# A nanobody against a DUF2007 domain protein

The target is a DUF2007 domain-containing protein from Bacteroidota.

Target sequence: MEEQFVLIATAADIYEGEIIRGMLEENGIEATLINKKDSEFLIGEVEVYVPADQVGQSREILKLHDEE

Starting nanobody, numbered sequentially along the chain: EVQLVESGGGLVQAGGFLRLSCELRGSTSSLRVSAWFRQAPGKEREFVAGMGNSPRYAEFVKGRFTISRDNAKSTVYLQMSSLKPEDTAIYFCARYSFDLVELREESAKYWGRGTQVTVSS

Predicted complex (target, then binder):
Amino acid sequence: MEEQFVLIATAADIYEGEIIRGMLEENGIEATLINKKDSEFLIGEVEVYVPADQVGQSREILKLHDEE
Amino acid sequence: EVQLVESGGGLVQAGGFLRLSCELRGSTSSLRVSAWFRQAPGKEREFVAGMGNSPRYAEFVKGRFTISRDNAKSTVYLQMSSLKPEDTAIYFCARYSFDLVELREESAKYWGRGTQVTVSS
Repeated sequence: MEEQFVLIATAADIYEGEIIRGMLEENGIEATLINKKDSEFLIGEVEVYVPADQVGQSREILKLHDEE
Repeated sequence: EVQLVESGGGLVQAGGFLRLSCELRGSTSSLRVSAWFRQAPGKEREFVAGMGNSPRYAEFVKGRFTISRDNAKSTVYLQMSSLKPEDTAIYFCARYSFDLVELREESAKYWGRGTQVTVSS
């Protein structure tokens, strides 16, 4: 089975990205970060990807997050 | 107790302009992403503009509206220009905890009560 990942969220830096990824993985979501932020010019964002079949679950997890 | 307070709506002639405001009260730490939606009578609520790391706009906006943010005042703005009668709607602001690729209506954590915008021909 081919597993497809879709972009679900972006983060301003790698630290926020890791928080998002950790939260998703804590809830059983296979999340992957791609850091597209240019370290020299600080242009770009950190991208968070999840499996296509876990998009709905991921959105619910992120919606319910209170303060982390 | 989180509150979103919209203001700035009103009656304006076609071609006119308005500036909507949405102030966040109660909690500030995790609600940095904002969006504006609108709902005309008999229609579903639709995305207008959003502000996360950068602004985003629905296609129908076509450069007529500008979203901006004042973090010191916990307020997001929608500057509306070249208004058309079809822009007539109740405009709602929404807040999200994360910068989601798609700022869906059902993904919003908090909503304001809405402010009426009426554009006369």

Every structure and binding outcome here is predicted, and none is measured.

## Design 1: S97L

The nanobody's S97, in CDR3, grazes the target's L62 and H65 and becomes leucine. Predicted affinity is about the same, so the starting design remains the reference. The mutant has no reliable pose to show what leucine does.

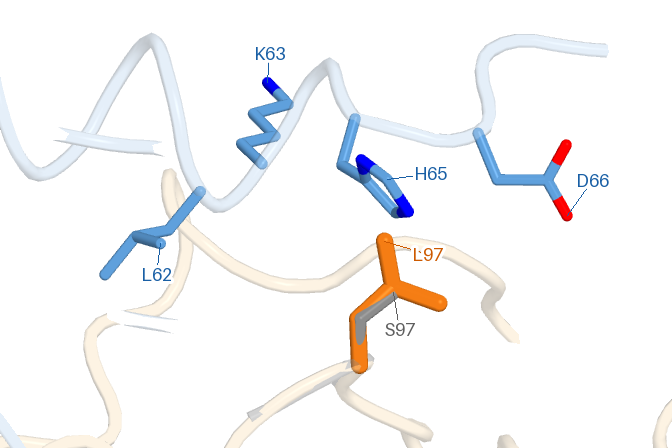
S97L near target L62, K63, H65 and D66, with the old side chain gray, the new one orange and target residues blue. Each close-up shows one of several predicted models, with close polar atoms joined by dashes; the description keeps to bonds found in a majority of the models.

## Design 2: D99Y and E106L

In CDR3, D99 hydrogen-bonds to target T10, including backbone to backbone, and sits near the like-charged target E45. E106 makes a backbone hydrogen bond to target K63. With both mutated, predicted affinity is lower, and the pose is uncertain. Tyrosine may be too bulky beside T10, but either mutation could be responsible.

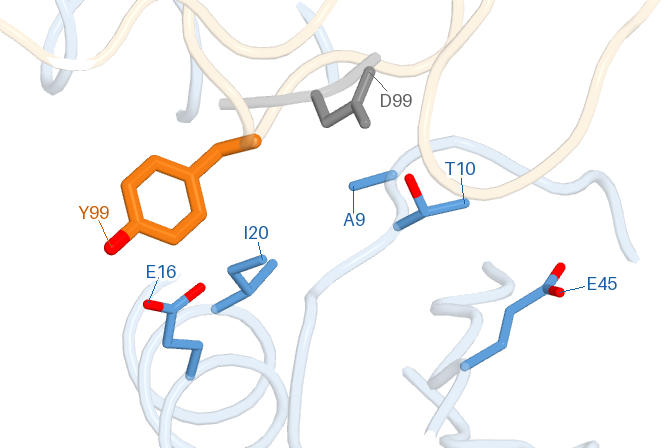
D99Y with target A9, T10, E16, I20 and E45.

## Design 3: D99N and S107D

D99, the partner of target T10, becomes its neutral amide, while S107 in CDR3, which brushes target K63, becomes aspartate. Predicted affinity is higher, and this becomes the reference.

N99 keeps the bonds to T10 without placing a negative charge near target E45. D107 lies against target R59 and forms a salt bridge with it. Both changes plausibly improve the charge match, though their shares cannot be separated.

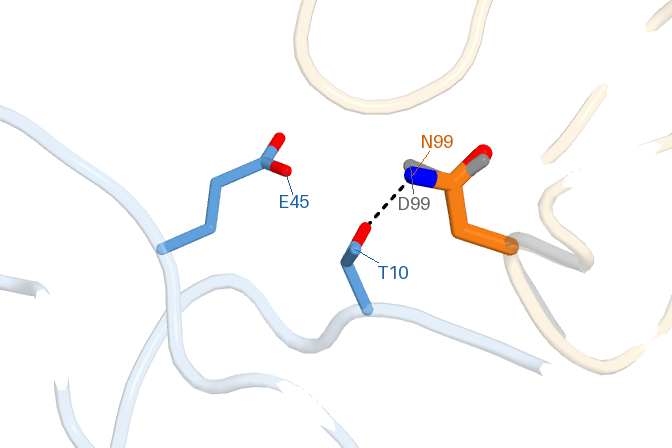
D99N with target T10 and E45.

## Design 4: L100D

CDR3's L100 lightly contacts target I8, A9, R59 and L62. Aspartate here gives much lower predicted affinity and no dependable pose. These neighbors are mostly nonpolar, so they would probably compensate poorly for stripping water from a carboxylate.

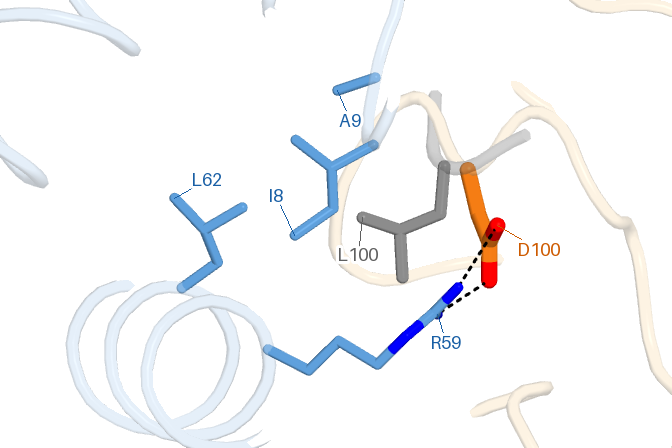
L100D with target I8, A9, R59 and L62.

## Design 5: T28S

T28 in CDR1 has no persistent contact with the target. Trimming it to serine leaves predicted affinity essentially unchanged, and the reference stays. S28 makes no lasting contact either, so the lost methyl group seems to matter little.

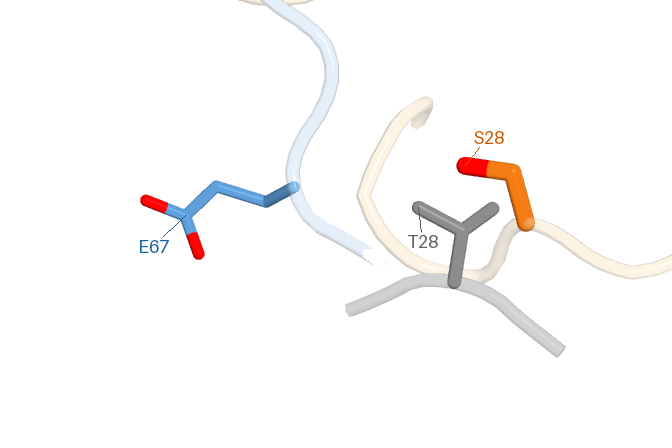
T28S with target E67.

## Design 6: L100G

Glycine removes the L100 side chain from beside target I8, A9, R59 and L62. Predicted affinity is far lower, and the model cannot place the nanobody reliably. Since glycine adds no charge, the loss of leucine itself probably matters: it may cover this nonpolar patch or steady CDR3.

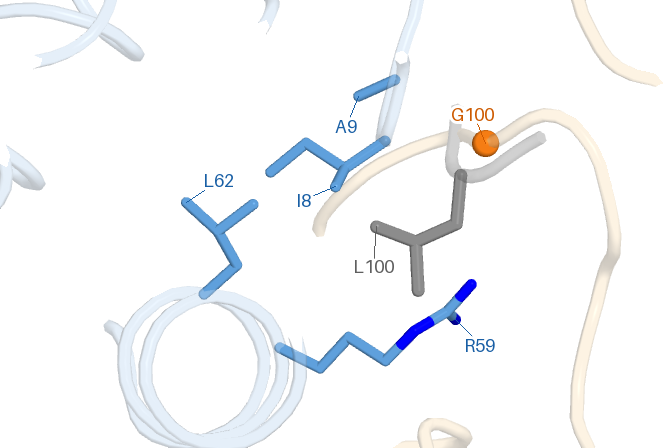
L100G, overlaid on the reference pose, with target I8, A9, R59 and L62.

## Design 7: S29N and R104L

S29 in CDR1 makes no regular target contact, while R104 in CDR3 rests against target R59, positive against positive. The two mutations together yield higher predicted affinity and a new reference.

N29 now touches target E67, and L104 still rests against R59. Leucine likely preserves the packing while removing the repulsion, although N29 may also contribute.

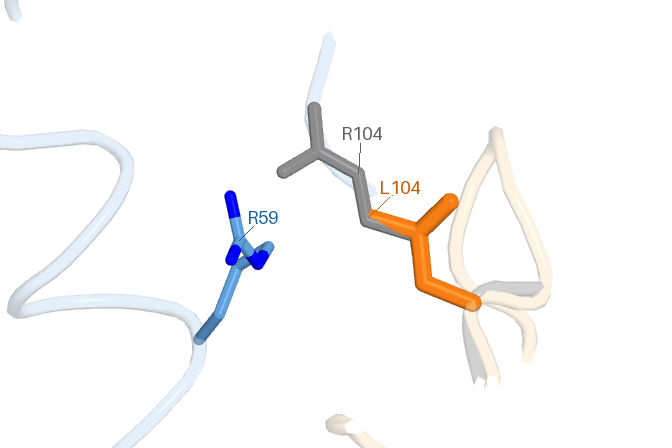
R104L with target R59.

## Design 8: S97L

Leucine again replaces S97, which in this reference skims target L62, K63, H65 and E67. Predicted affinity is lower, so serine stays. L97 does lean on H65, and the contacts do not explain the loss.

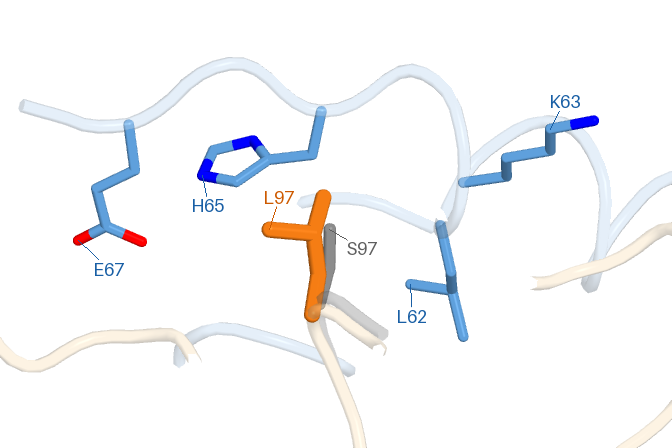
S97L with target L62, K63, H65 and E67.

## Design 9: N99H

N99, hydrogen-bonded to target T10, becomes histidine. The result is much lower predicted affinity, with no trustworthy pose. A ring may fit poorly where the backbones must approach closely, which would also agree with the tyrosine in design 2.

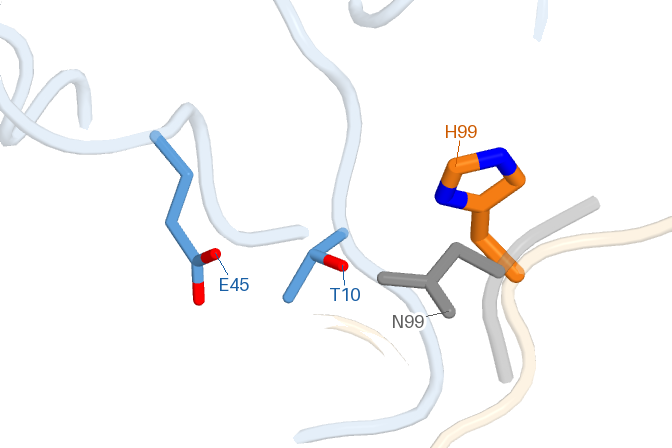
N99H with target T10 and E45.

## Design 10: G52S

G52 in CDR2 has no consistent target contact, but adjoins N53, which hydrogen-bonds to target E45. With serine, predicted affinity is far lower and the pose is unresolved. Contacts offer no explanation; the loop may need glycine's small size or unusual backbone angles.

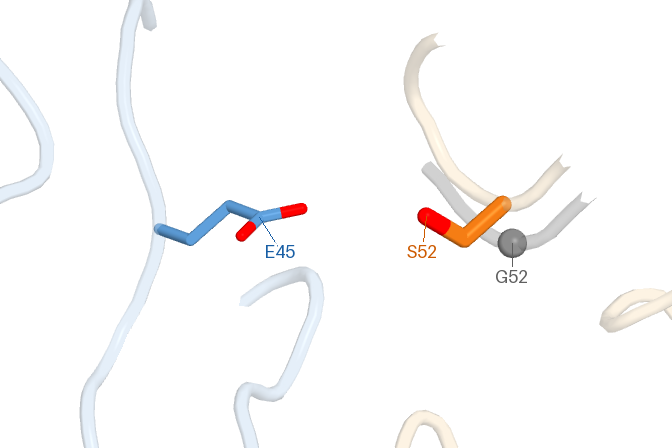
G52S with target E45.

## Design 11: N99T and V101D

Both CDR3 residues bond to the backbone of a target strand, N99 at T10 and V101 at I8. V101 also nestles against target L7 and I8. Predicted affinity is much lower for the double mutant, which has no reliable pose. Aspartate suits those hydrophobic neighbors poorly, and threonine may not reproduce asparagine's bonding, but neither is tested alone.

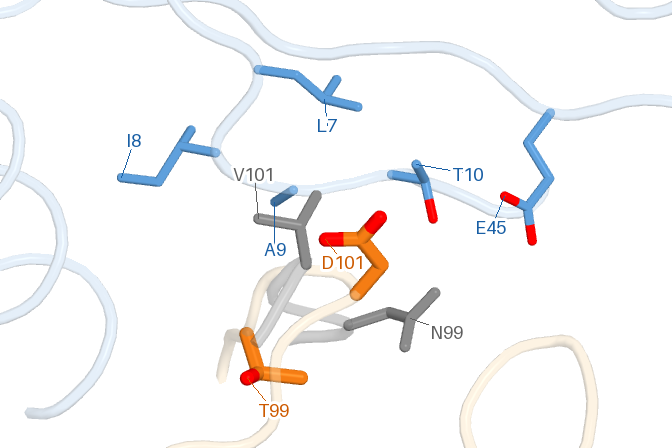
N99T and V101D, overlaid on the reference pose, with target L7, I8, A9, T10 and E45.

## Design 12: S97E and L100E

Glutamate replaces both S97, which grazes target L62, K63, H65 and E67, and L100, which grazes target I8, A9 and L62. Predicted affinity ends up far lower, and the placement is uncertain. Losing L100 could suffice, judging from designs 4 and 6, but E97 might also repel the target's E67.

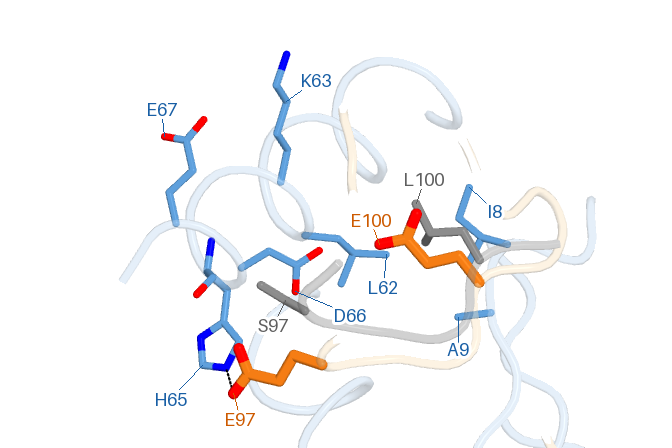
L100E and S97E with target I8, A9, L62, K63, H65, D66 and E67.

## Design 13: Y96D

Y96 in CDR3 makes only glancing contact with target E67. Its mutation to aspartate leaves predicted affinity much lower, without a dependable pose. So faint a contact hardly explains this. The ring may support the loop, or the new charge may be unwelcome near E67.

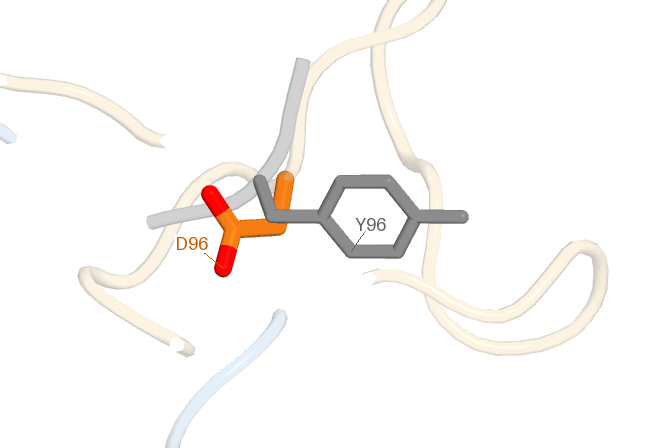
Y96D overlaid on the reference pose, with no target residue near enough to draw.

## Design 14: S27D and N53R

S27 in CDR1 brushes target E68, and N53 in CDR2 touches and hydrogen-bonds to target E45. The pair of mutations gives lower predicted affinity.

R53 rests on E45 and forms a salt bridge with it, and the nanobody's K109 gains one with target D66, while D27 holds no contact. The bridges evidently do not secure a net gain. Aspartate may be repelled by the target's acidic tail, or arginine may fit less well than asparagine.

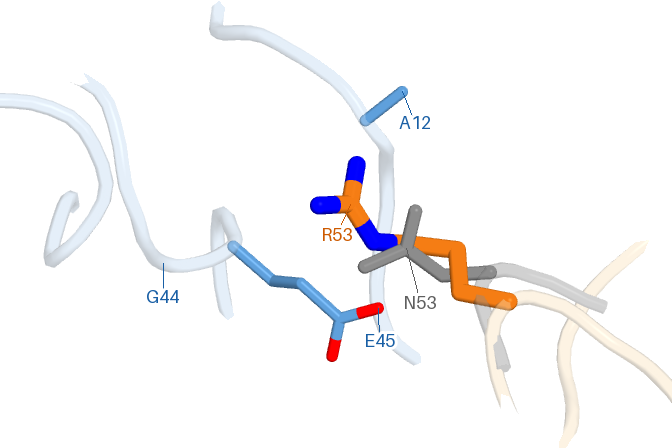
N53R with target A12, G44 and E45.

## Design 15: S34M

S34 in CDR1, which has no sustained target contact, becomes methionine. Predicted affinity is higher, making this the reference.

M34 has no such contact either, but the nanobody's R32 now lies against target E67. The benefit is probably indirect, with methionine perhaps filling space within the nanobody and repositioning its loops.

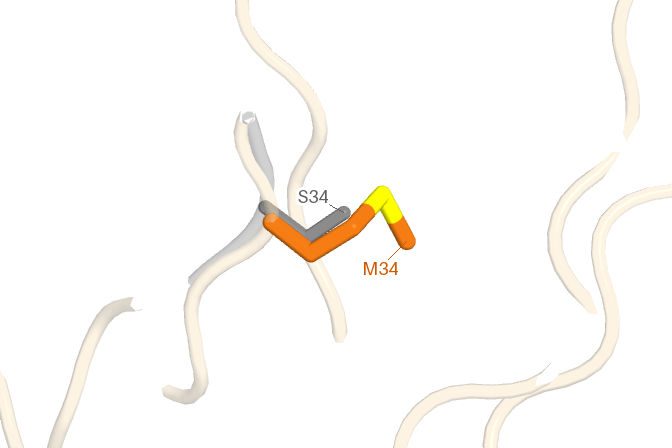
S34M, with no target residue near enough to draw.

## Design 16: T28P and R95Y

T28 in CDR1 now skims target E67, and R95 in CDR3 forms a salt bridge with that same glutamate. Mutating both brings lower predicted affinity.

Neither new residue keeps a target contact. The nanobody also loses R32's packing against E67 and a salt bridge from E106 to target R59. Removing arginine's charge is a likely cause, though proline could also distort CDR1.

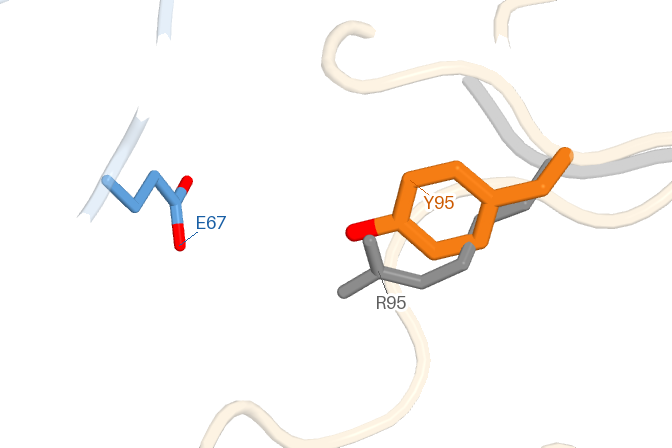
R95Y with target E67.

## Design 17: R32E and S97F

R32 in CDR1 rests on target E67, while S97 lightly touches target L62, H65 and E67. Predicted affinity for this combination is much lower.

F97 settles against H65 and E67, but E32 makes no lasting contact. The nanobody's E106 loses its bridge to target R59, and its K109 loses a hydrogen bond to the backbone of target H65. Charge reversal beside E67 is a plausible culprit, but phenylalanine's bulk cannot be excluded.

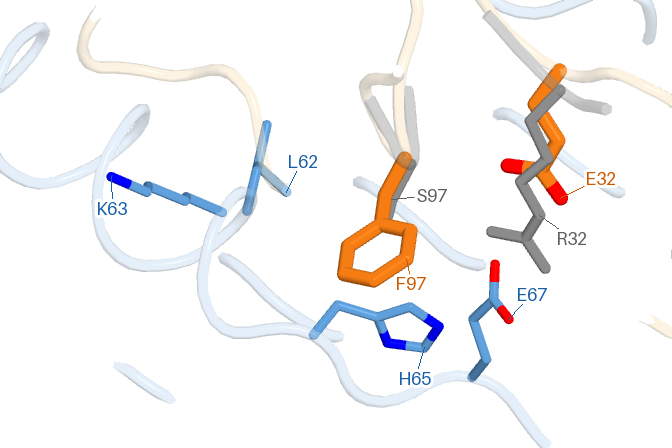
S97F and R32E with target L62, K63, H65 and E67.

## Design 18: S97L

Leucine once more replaces S97, in faint contact with target L62, H65 and E67. Predicted affinity is higher, and the mutation is kept.

L97 sits against both H65 and E67. This design differs from design 8 only by S34M, so methionine may arrange the loops in a way that accommodates leucine. One mutation has thus been neutral, harmful and helpful in different backgrounds.

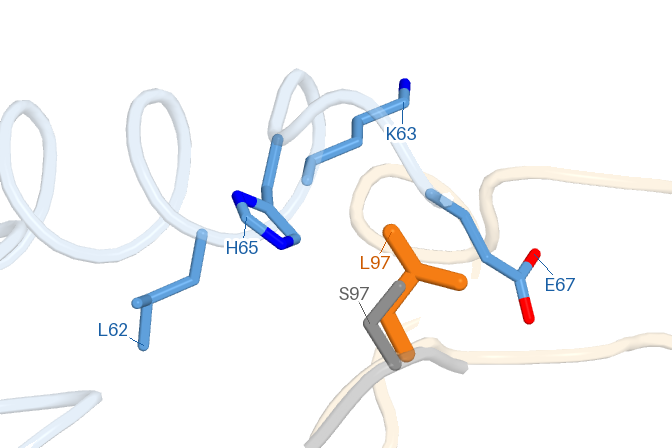
S97L with target L62, K63, H65 and E67.

## The resulting nanobody

Design 18 is the best overall, carrying S29N, S34M, S97L, D99N, R104L and S107D. Its predicted affinity is much higher than that of the start, and its interface is modelled with confidence.

Final sequence: EVQLVESGGGLVQAGGFLRLSCELRGSTNSLRVMAWFRQAPGKEREFVAGMGNSPRYAEFVKGRFTISRDNAKSTVYLQMSSLKPEDTAIYFCARYLFNLVELLEEDAKYWGRGTQVTVSS

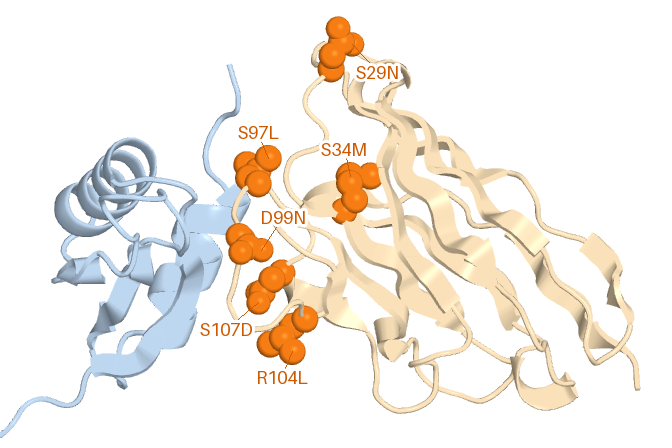
The whole final complex, with the target pale blue, the nanobody pale orange and side chains that differ from the start as orange spheres.

## What the predictions favor

CDR3 carries most of the interface. Its N99 and V101 pair with the target backbone at T10 and I8, and the predictions favor a compact, neutral hydrogen-bonding side chain at 99 and hydrophobic ones at 100 and 101. The aromatic F98, never mutated, covers target I20, M23, L62 and H65. Leucine suits 97 once M34 is present.

Around this core, the favored charges complement the target. The nanobody's R32 and R95 form salt bridges with target E67, and an acid at 107 and a neutral residue at 104 suit target R59. Further hydrogen bonds link nanobody N53 to target E45, E106 to target K63, and K109 to the backbone of target H65.

The predictions argue against replacing L100 with an acid or glycine, putting a ring at 99, or making the G52S or Y96D mutations. On weaker evidence from paired mutations, they also discourage an acid at 101 and the removal of either arginine facing the target's E67.